Q: The target is a thioredoxin domain-containing protein from Hymenobacter.

Target sequence: MRILDTHDEVLRRLTHERQKVFAKFTSDNCPTCEQLTKPFIRLSDDPAFENILFVRLNSEENPVAKQMMQEKVAPFFVSYCQGQLLECDTLFTEEEVKNMILRLRHYMPKAS

Starting nanobody, numbered sequentially along the chain: EVQLVESGGGLVQAGGSLRLSCVASGIDIEHSLMAWYRQPPGNERDWVATIIGKKIGYADSVKGRFTVSRDNAKNTLYLQMNSLEPEDTATYYCWDFFRDIWGQGTLVTVSS

In silico complex, binder last:
Amino acid sequence: MRILDTHDEVLRRLTHERQKVFAKFTSDNCPTCEQLTKPFIRLSDDPAFENILFVRLNSEENPVAKQMMQEKVAPFFVSYCQGQLLECDTLFTEEEVKNMILRLRHYMPKAS
Amino acid sequence: EVQLVESGGGLVQAGGSLRLSCVASGIDIEHSLMAWYRQPPGNERDWVATIIGKKIGYADSVKGRFTVSRDNAKNTLYLQMNSLEPEDTATYYCWDFFRDIWGQGTLVTVSS
Repeated sequence: MRILDTHDEVLRRLTHERQKVFAKFTSDNCPTCEQLTKPFIRLSDDPAFENILFVRLNSEENPVAKQMMQEKVAPFFVSYCQGQLLECDTLFTEEEVKNMILRLRHYMPKAS
Repeated sequence: EVQLVESGGGLVQAGGSLRLSCVASGIDIEHSLMAWYRQPPGNERDWVATIIGKKIGYADSVKGRFTVSRDNAKNTLYLQMNSLEPEDTATYYCWDFFRDIWGQGTLVTVSS
């Protein structure tokens, strides 16, 4: 239960409440999104990433996610830490996704 | 405190160009999801463009005519508007998604 399927407004709130958030933005009719479904679930369950909140948004139901997907950039991934966007990119393989998650995990946030 | 201040609006003839600025304080725009919206007189706000990281999405009505950019040293988001049409007449707003903060807007009037 590490992946939260959510909406734009809830994502906004979560980025303020959680230290580290990793988000996957998907669209309908997206083969790469489908190919990465099981890998994303597997990565979300990995104990090495227990301090990261995994979030998934479907662009068809979320205006901001849809705005970003209109340019044929699905699946789109974003890492976020302590009020700061760290990385965003379209990723195509499980290894690319894992590497972005690892960089988020290793990011040292400012002491609050 | 987070503040967004738009400027650069004015009266311009159809076919002309304007560059709008959105100066941010209290956030780093490089590490935010930023967008431009516009509100035509008597209408609701319409999405214009969104920038996150290196990814930019545009509404179909402005694609090819408008360009978003940012200057991280000045913490300023720009909207370059070319080939302006009377239908582009609106108050233009910049928006920070994660904090749900809007600027006060800058009026663009395109005369025929």

A: All structures and outcomes here come from computational predictions and may not reflect real binding.

Q: How does binding shift, if at all, with Ser32→Thr + Ile56→His in the binder?

A: It is predicted to shift upward, making this candidate the template. Position 32 in CDR1 only grazes target Leu85 before and after, while position 56 in CDR2 loses its faint contact with target Glu71. These contacts don't explain the gain.

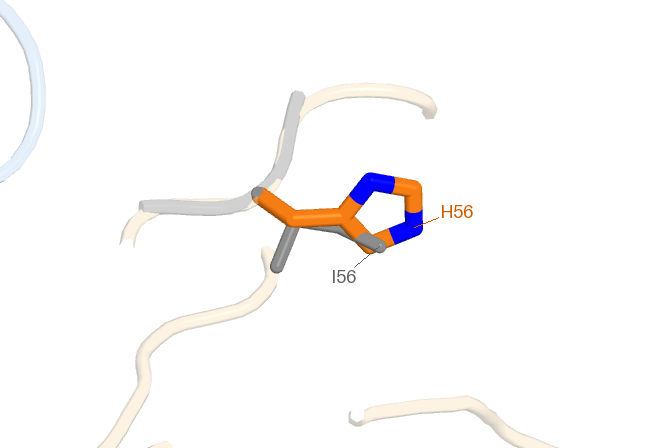
Ile56→His, with the old side chain gray and the new one orange; target residues, blue in close-ups, are too distant to appear. Throughout, dashed lines are the polar contacts of just the one model drawn; the discussion ignores those that don't recur across predictions.

Q: What happens to affinity when His31→Tyr + Phe97→Tyr is introduced?

A: Predicted affinity falls sharply, and no reliable binding pose emerges. In the template, His31 packs against target Gln84 and hydrogen-bonds to the backbone of target Leu85. Phe97, in CDR3, rests on target Asp8, Arg12 and Val64. Either replacement could be responsible.

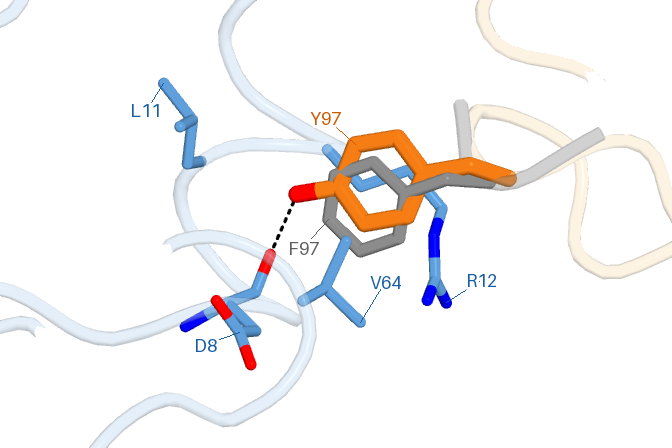
Phe97→Tyr beside target Asp8, Leu11, Arg12 and Val64.

Q: Is binding preserved with Phe98→Trp?

A: No, it is predicted to be greatly reduced, with the pose uncertain. Phe98, in CDR3, packs against the target's helical Thr15 and strand residue Tyr80, and makes a backbone hydrogen bond with target His16. The larger indole may fit poorly there.

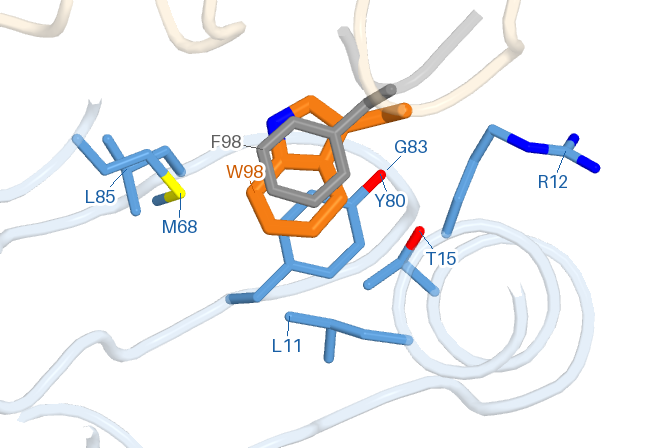
Phe98→Trp near target Thr15, Tyr80 and Leu85.

Q: How does binding shift with Ile52→Leu + Gly53→Pro?

A: Steeply downward in the prediction, with no dependable pose. Ile52 in CDR2 fills a hydrophobic patch of target Met68, Phe76, Leu85 and Cys88, whose edge Gly53 brushes. Leucine branches differently and proline restricts the backbone, so either might disturb the fit.

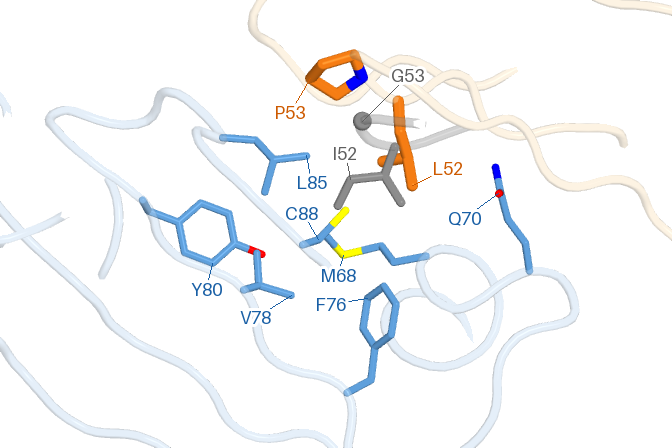
Ile52→Leu + Gly53→Pro near target Met68, Phe76, Leu85 and Cys88.

Q: What does Thr32→Val do to affinity?

A: Computed affinity drops heavily, and the binder has no convincing placement. Thr32 hardly reaches target Leu85, so its contacts offer no explanation. Valine has a similar shape but lacks the hydroxyl shared by serine and threonine, which perhaps supports the binder's own loop.

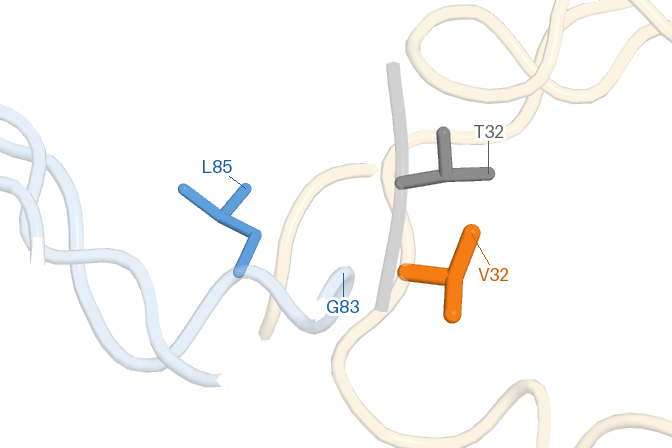
Thr32→Val near target Gly83 and Leu85.

Q: Does binding hold up with Ile52→Leu + Phe98→Tyr?

A: No, a large loss is predicted, without a trustworthy pose. This candidate alters both the hydrophobic contact around target Met68 and Phe76 and the ring against target Thr15 and Tyr80. Even conservative mutations can upset close packing, though their effects can't be separated here.

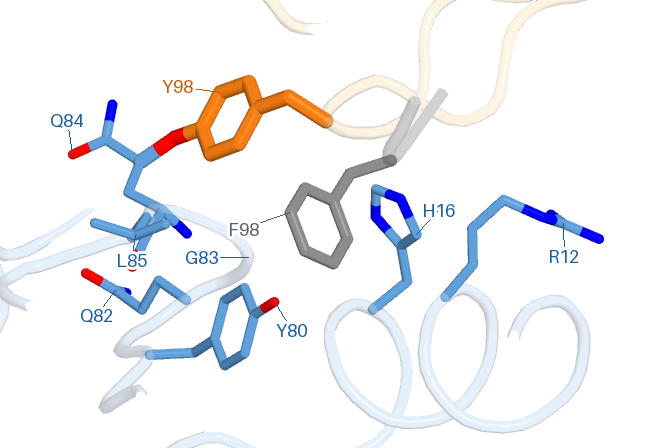
Phe98→Tyr near target Arg12, His16 and Tyr80.

Q: Which way does binding move with Tyr58→Ser + Phe97→Glu?

A: Far downward, as modelled, and the pose is unresolved. Tyr58 in CDR2 makes a backbone hydrogen bond with target Gln70, which serine could in principle keep. Glu97 trades a ring for a negative charge, potentially attracting target Arg12 but plausibly ill suited to target Asp8 and Val64.

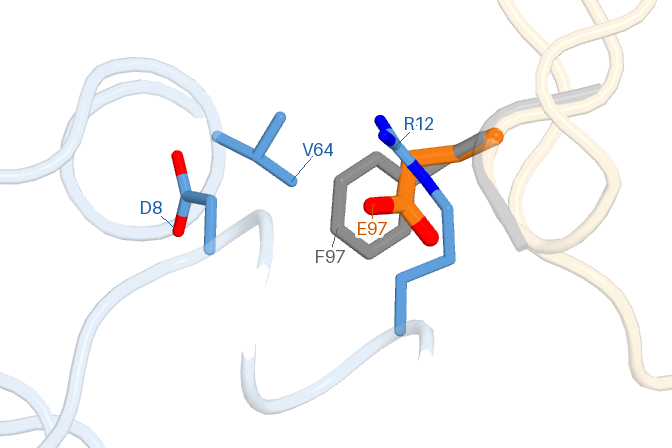
Phe97→Glu, overlaid on the template's pose, with target Asp8, Arg12 and Val64.

Q: What happens to affinity with His31→Gly?

A: It is expected to fall sharply, with no reliable pose. Glycine could still pair backbone to backbone with target Leu85, but lacks the side chain that bonds to that strand and packs on target Gln84. Its flexibility may also loosen CDR1.

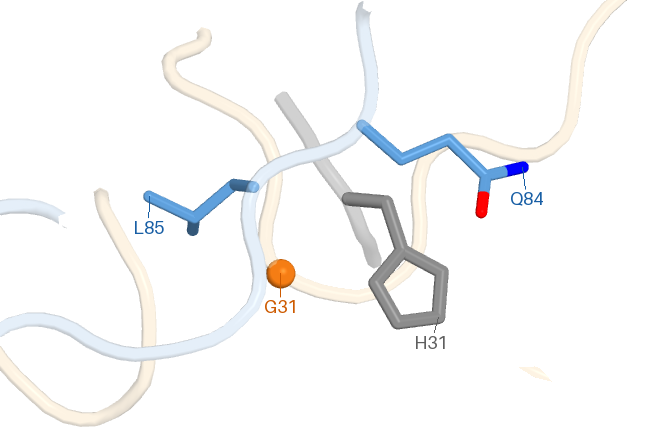
His31→Gly, overlaid on the template's pose, with target Gln84 and Leu85.

Q: Is binding preserved with His31→Leu + Phe97→Trp?

A: No, predicted binding is much weaker and the placement unclear. Leucine cannot supply histidine's side-chain hydrogen bond to target Leu85, and tryptophan may crowd the site by target Arg12 and Val64. Either could account for the loss.

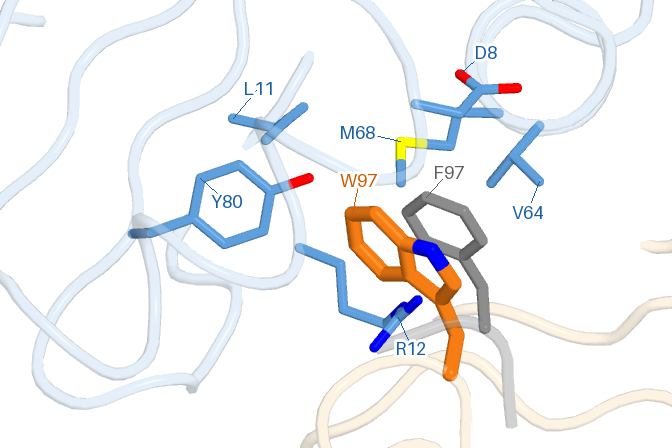
Phe97→Trp near target Asp8, Leu11, Arg12 and Val64.

Q: How does binding shift with Thr50→Ile + Gly53→Ser?

A: Strongly downward in the prediction, although a pose remains. Ile50 in CDR2 packs on target Gln67 and Met68 but loses threonine's hydrogen bond to Gln67, as does the binder's framework Trp47. Ser53 now presses against target Cys88. The added packing may not repay the lost bonds, or serine may strain the loop.

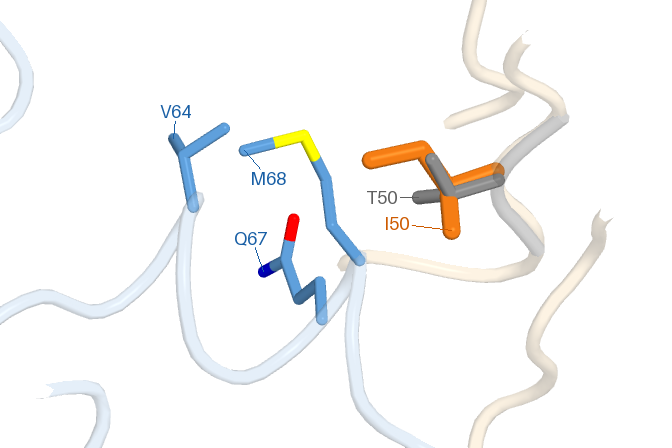
Thr50→Ile beside target Val64, Gln67 and Met68.

Q: What becomes of affinity with Gly53→Tyr + Phe98→Gln?

A: Modelled affinity falls a long way, with no settled pose. Tyrosine adds bulk where glycine just skims target Leu85 and Cys88, while glutamine removes the ring lying against target Tyr80. Both crowding and lost packing are plausible.

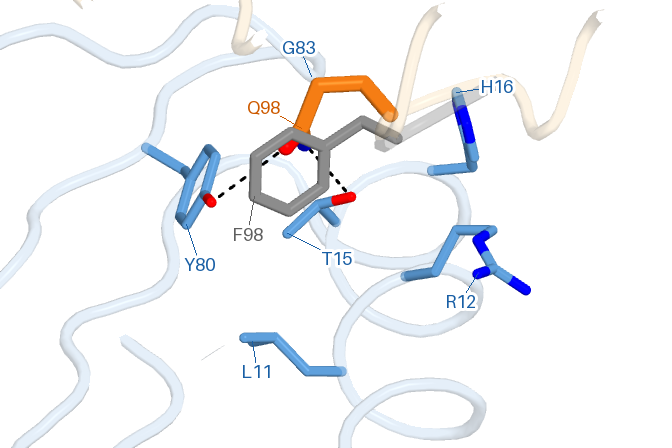
Phe98→Gln near target Thr15, His16 and Tyr80.

Q: Is binding retained with Phe97→Leu?

A: No, it is predicted to be far weaker, and the pose is uncertain. Leucine remains hydrophobic, so that property alone seems insufficient. The flat phenyl ring probably matches the helical surface of target Asp8, Arg12 and Val64 more closely.

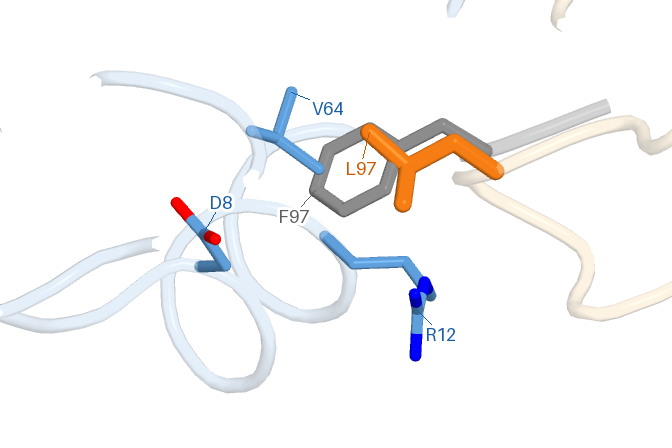
Phe97→Leu, overlaid on the template's pose, with target Asp8, Arg12 and Val64.

Q: How does binding respond to Phe98→His + Asp100→Pro?

A: It is predicted to shift far downward, without a credible pose. Histidine brings a smaller, more polar ring to the site by target Tyr80. Proline removes Asp100's salt bridge with target Arg12 and may distort CDR3. Their shares of the loss are unknown.

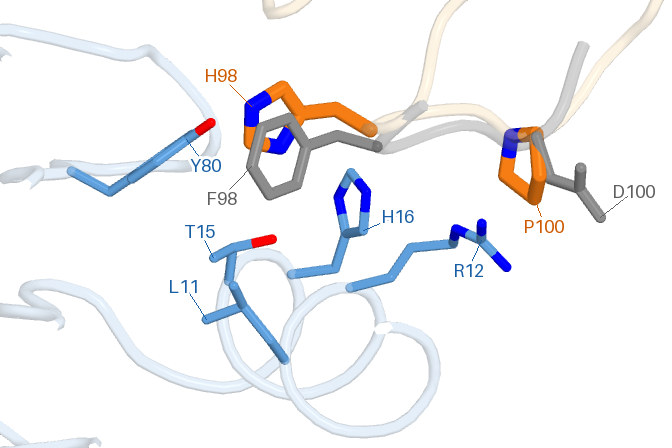
Phe98→His + Asp100→Pro, overlaid on the template's pose, with target Arg12, Thr15 and Tyr80.

Q: What happens to affinity with Phe98→Tyr alone?

A: Computed affinity falls steeply, with no dependable pose. One added hydroxyl is enough, suggesting that the site by target Thr15 and Tyr80 lacks room or a partner for it. The earlier pairing with Ile52→Leu therefore says little about leucine.

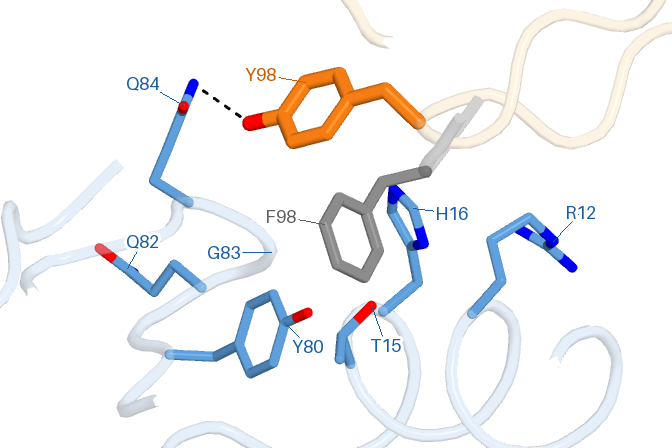
Phe98→Tyr near target Thr15, His16 and Tyr80.

Q: Is binding preserved with Lys55→Arg?

A: Preserved and greatly improved in the prediction, so this becomes the template. Lys55 in CDR2 forms a salt bridge with target Asp89. Arginine gives that up, keeps the packing on target Phe76 and hydrogen bond to target Thr90, and adds packing on target Lys72 and a hydrogen bond to the backbone of target Met68. Its longer reach and broad guanidinium group probably let it bridge these partners.

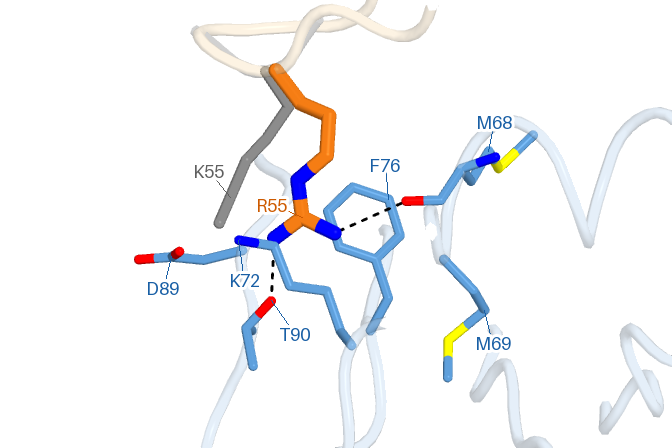
Lys55→Arg among target Met68, Lys72, Phe76, Asp89 and Thr90.

Q: How does binding shift with Gly57→Thr + Phe98→Trp?

A: Downward, as predicted, so the template stays. Gly57 in CDR2 only brushes target Gln70, whereas threonine packs on it and on target Gln67, hydrogen-bonding to the latter's backbone. Trp98 now has a pose, adding a hydrogen bond to target Thr15 and packing on target His16, but binder Arg99 loses its bond to the backbone of target Gly83. Given its earlier result alone, tryptophan is the likelier cause.

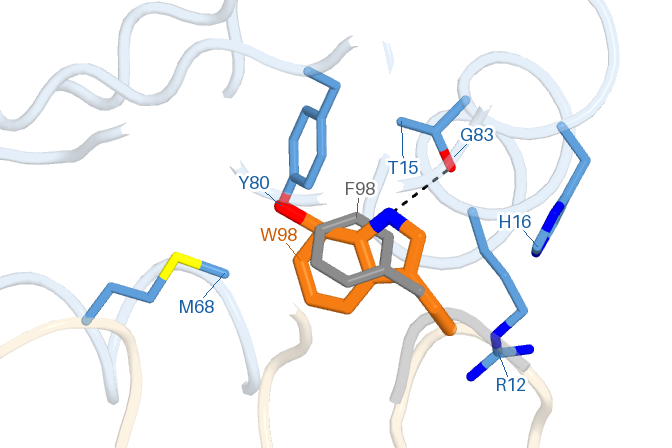
Phe98→Trp near target Thr15, His16, Tyr80 and Gly83.

Q: What happens to affinity with Leu33→Trp + Gly57→Thr?

A: Predicted affinity rises, and both mutations enter the template. Leu33 in CDR1 packs on target Met68, while tryptophan also reaches target Phe25, Val64 and Ala65, apparently filling hydrophobic space. Thr57 bonds to the backbone of target Gln67 and packs on target Gln70 and Lys72. Binder Trp47 and Thr50 lose hydrogen bonds to Gln67, and Arg55 loses its bond to Met68, but all three gain packing. Neither mutation can be credited separately.

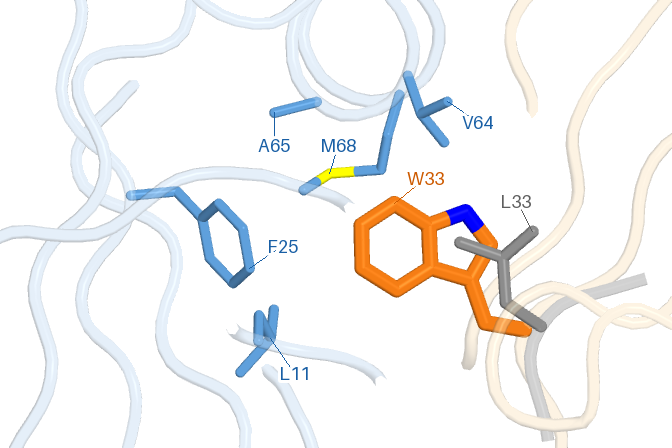
Leu33→Trp among target Phe25, Val64, Ala65 and Met68.

Q: Is binding preserved with Arg55→Leu + Phe98→Lys?

A: No, a large reduction is predicted, with no reliable pose. Leucine cannot make arginine's hydrogen bonds to target Thr90 and the backbone of target Val73. Lysine puts a charge where Phe98 packs on target Thr15, Tyr80 and Leu85. Either could be costly.

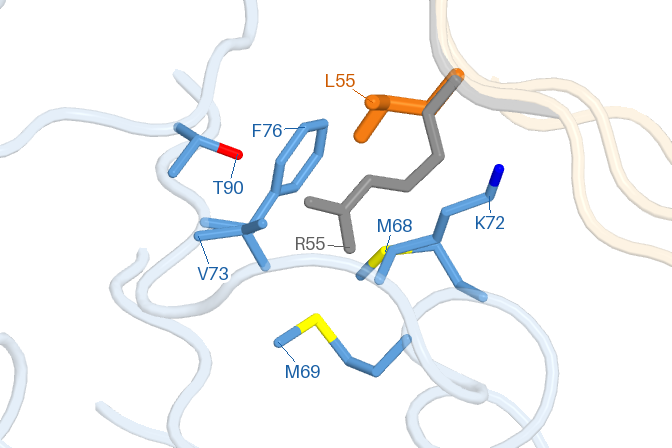
Arg55→Leu, overlaid on the template's pose, with target Lys72, Val73, Phe76 and Thr90.

Q: Which design comes out best overall?

A: The one carrying Ser32→Thr + Leu33→Trp + Lys55→Arg + Ile56→His + Gly57→Thr. It is predicted to bind far better than the starting nanobody, with a confidently modelled interface.

Final sequence: EVQLVESGGGLVQAGGSLRLSCVASGIDIEHTWMAWYRQPPGNERDWVATIIGKRHTYADSVKGRFTVSRDNAKNTLYLQMNSLEPEDTATYYCWDFFRDIWGQGTLVTVSS

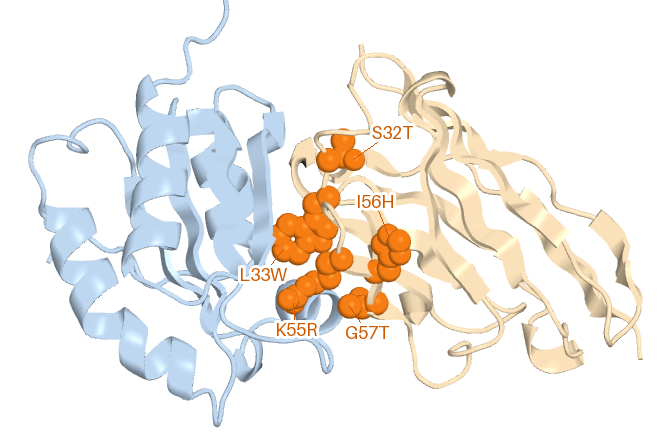
The final complex, with the target pale blue, the binder pale orange and the mutated side chains as orange spheres.

Q: What does this target want from a binder?

A: The predictions favor phenylalanine at binder positions 97 and 98, against the target's Arg12 helix and Tyr80, with Asp100 pairing with Arg12. They favor His31 bonding to the target's Leu85 strand, and a small hydroxyl-bearing residue at 32. Around target Met68, the best design has hydrophobic Trp33 and Ile52, alongside Thr50 and Gly53, while Thr57 bonds to the backbone of target Gln67. Those preferences rest on paired mutations. The clearest single gain is arginine at 55, which combines packing with hydrogen bonds.

The predictions argue against resizing or adding polarity to either CDR3 ring, removing the side chain at 31 or the hydroxyl at 32, and, less certainly, replacing Gly53. Extra contacts alone do not ensure better predicted binding: shape and polarity seem to need to match the site.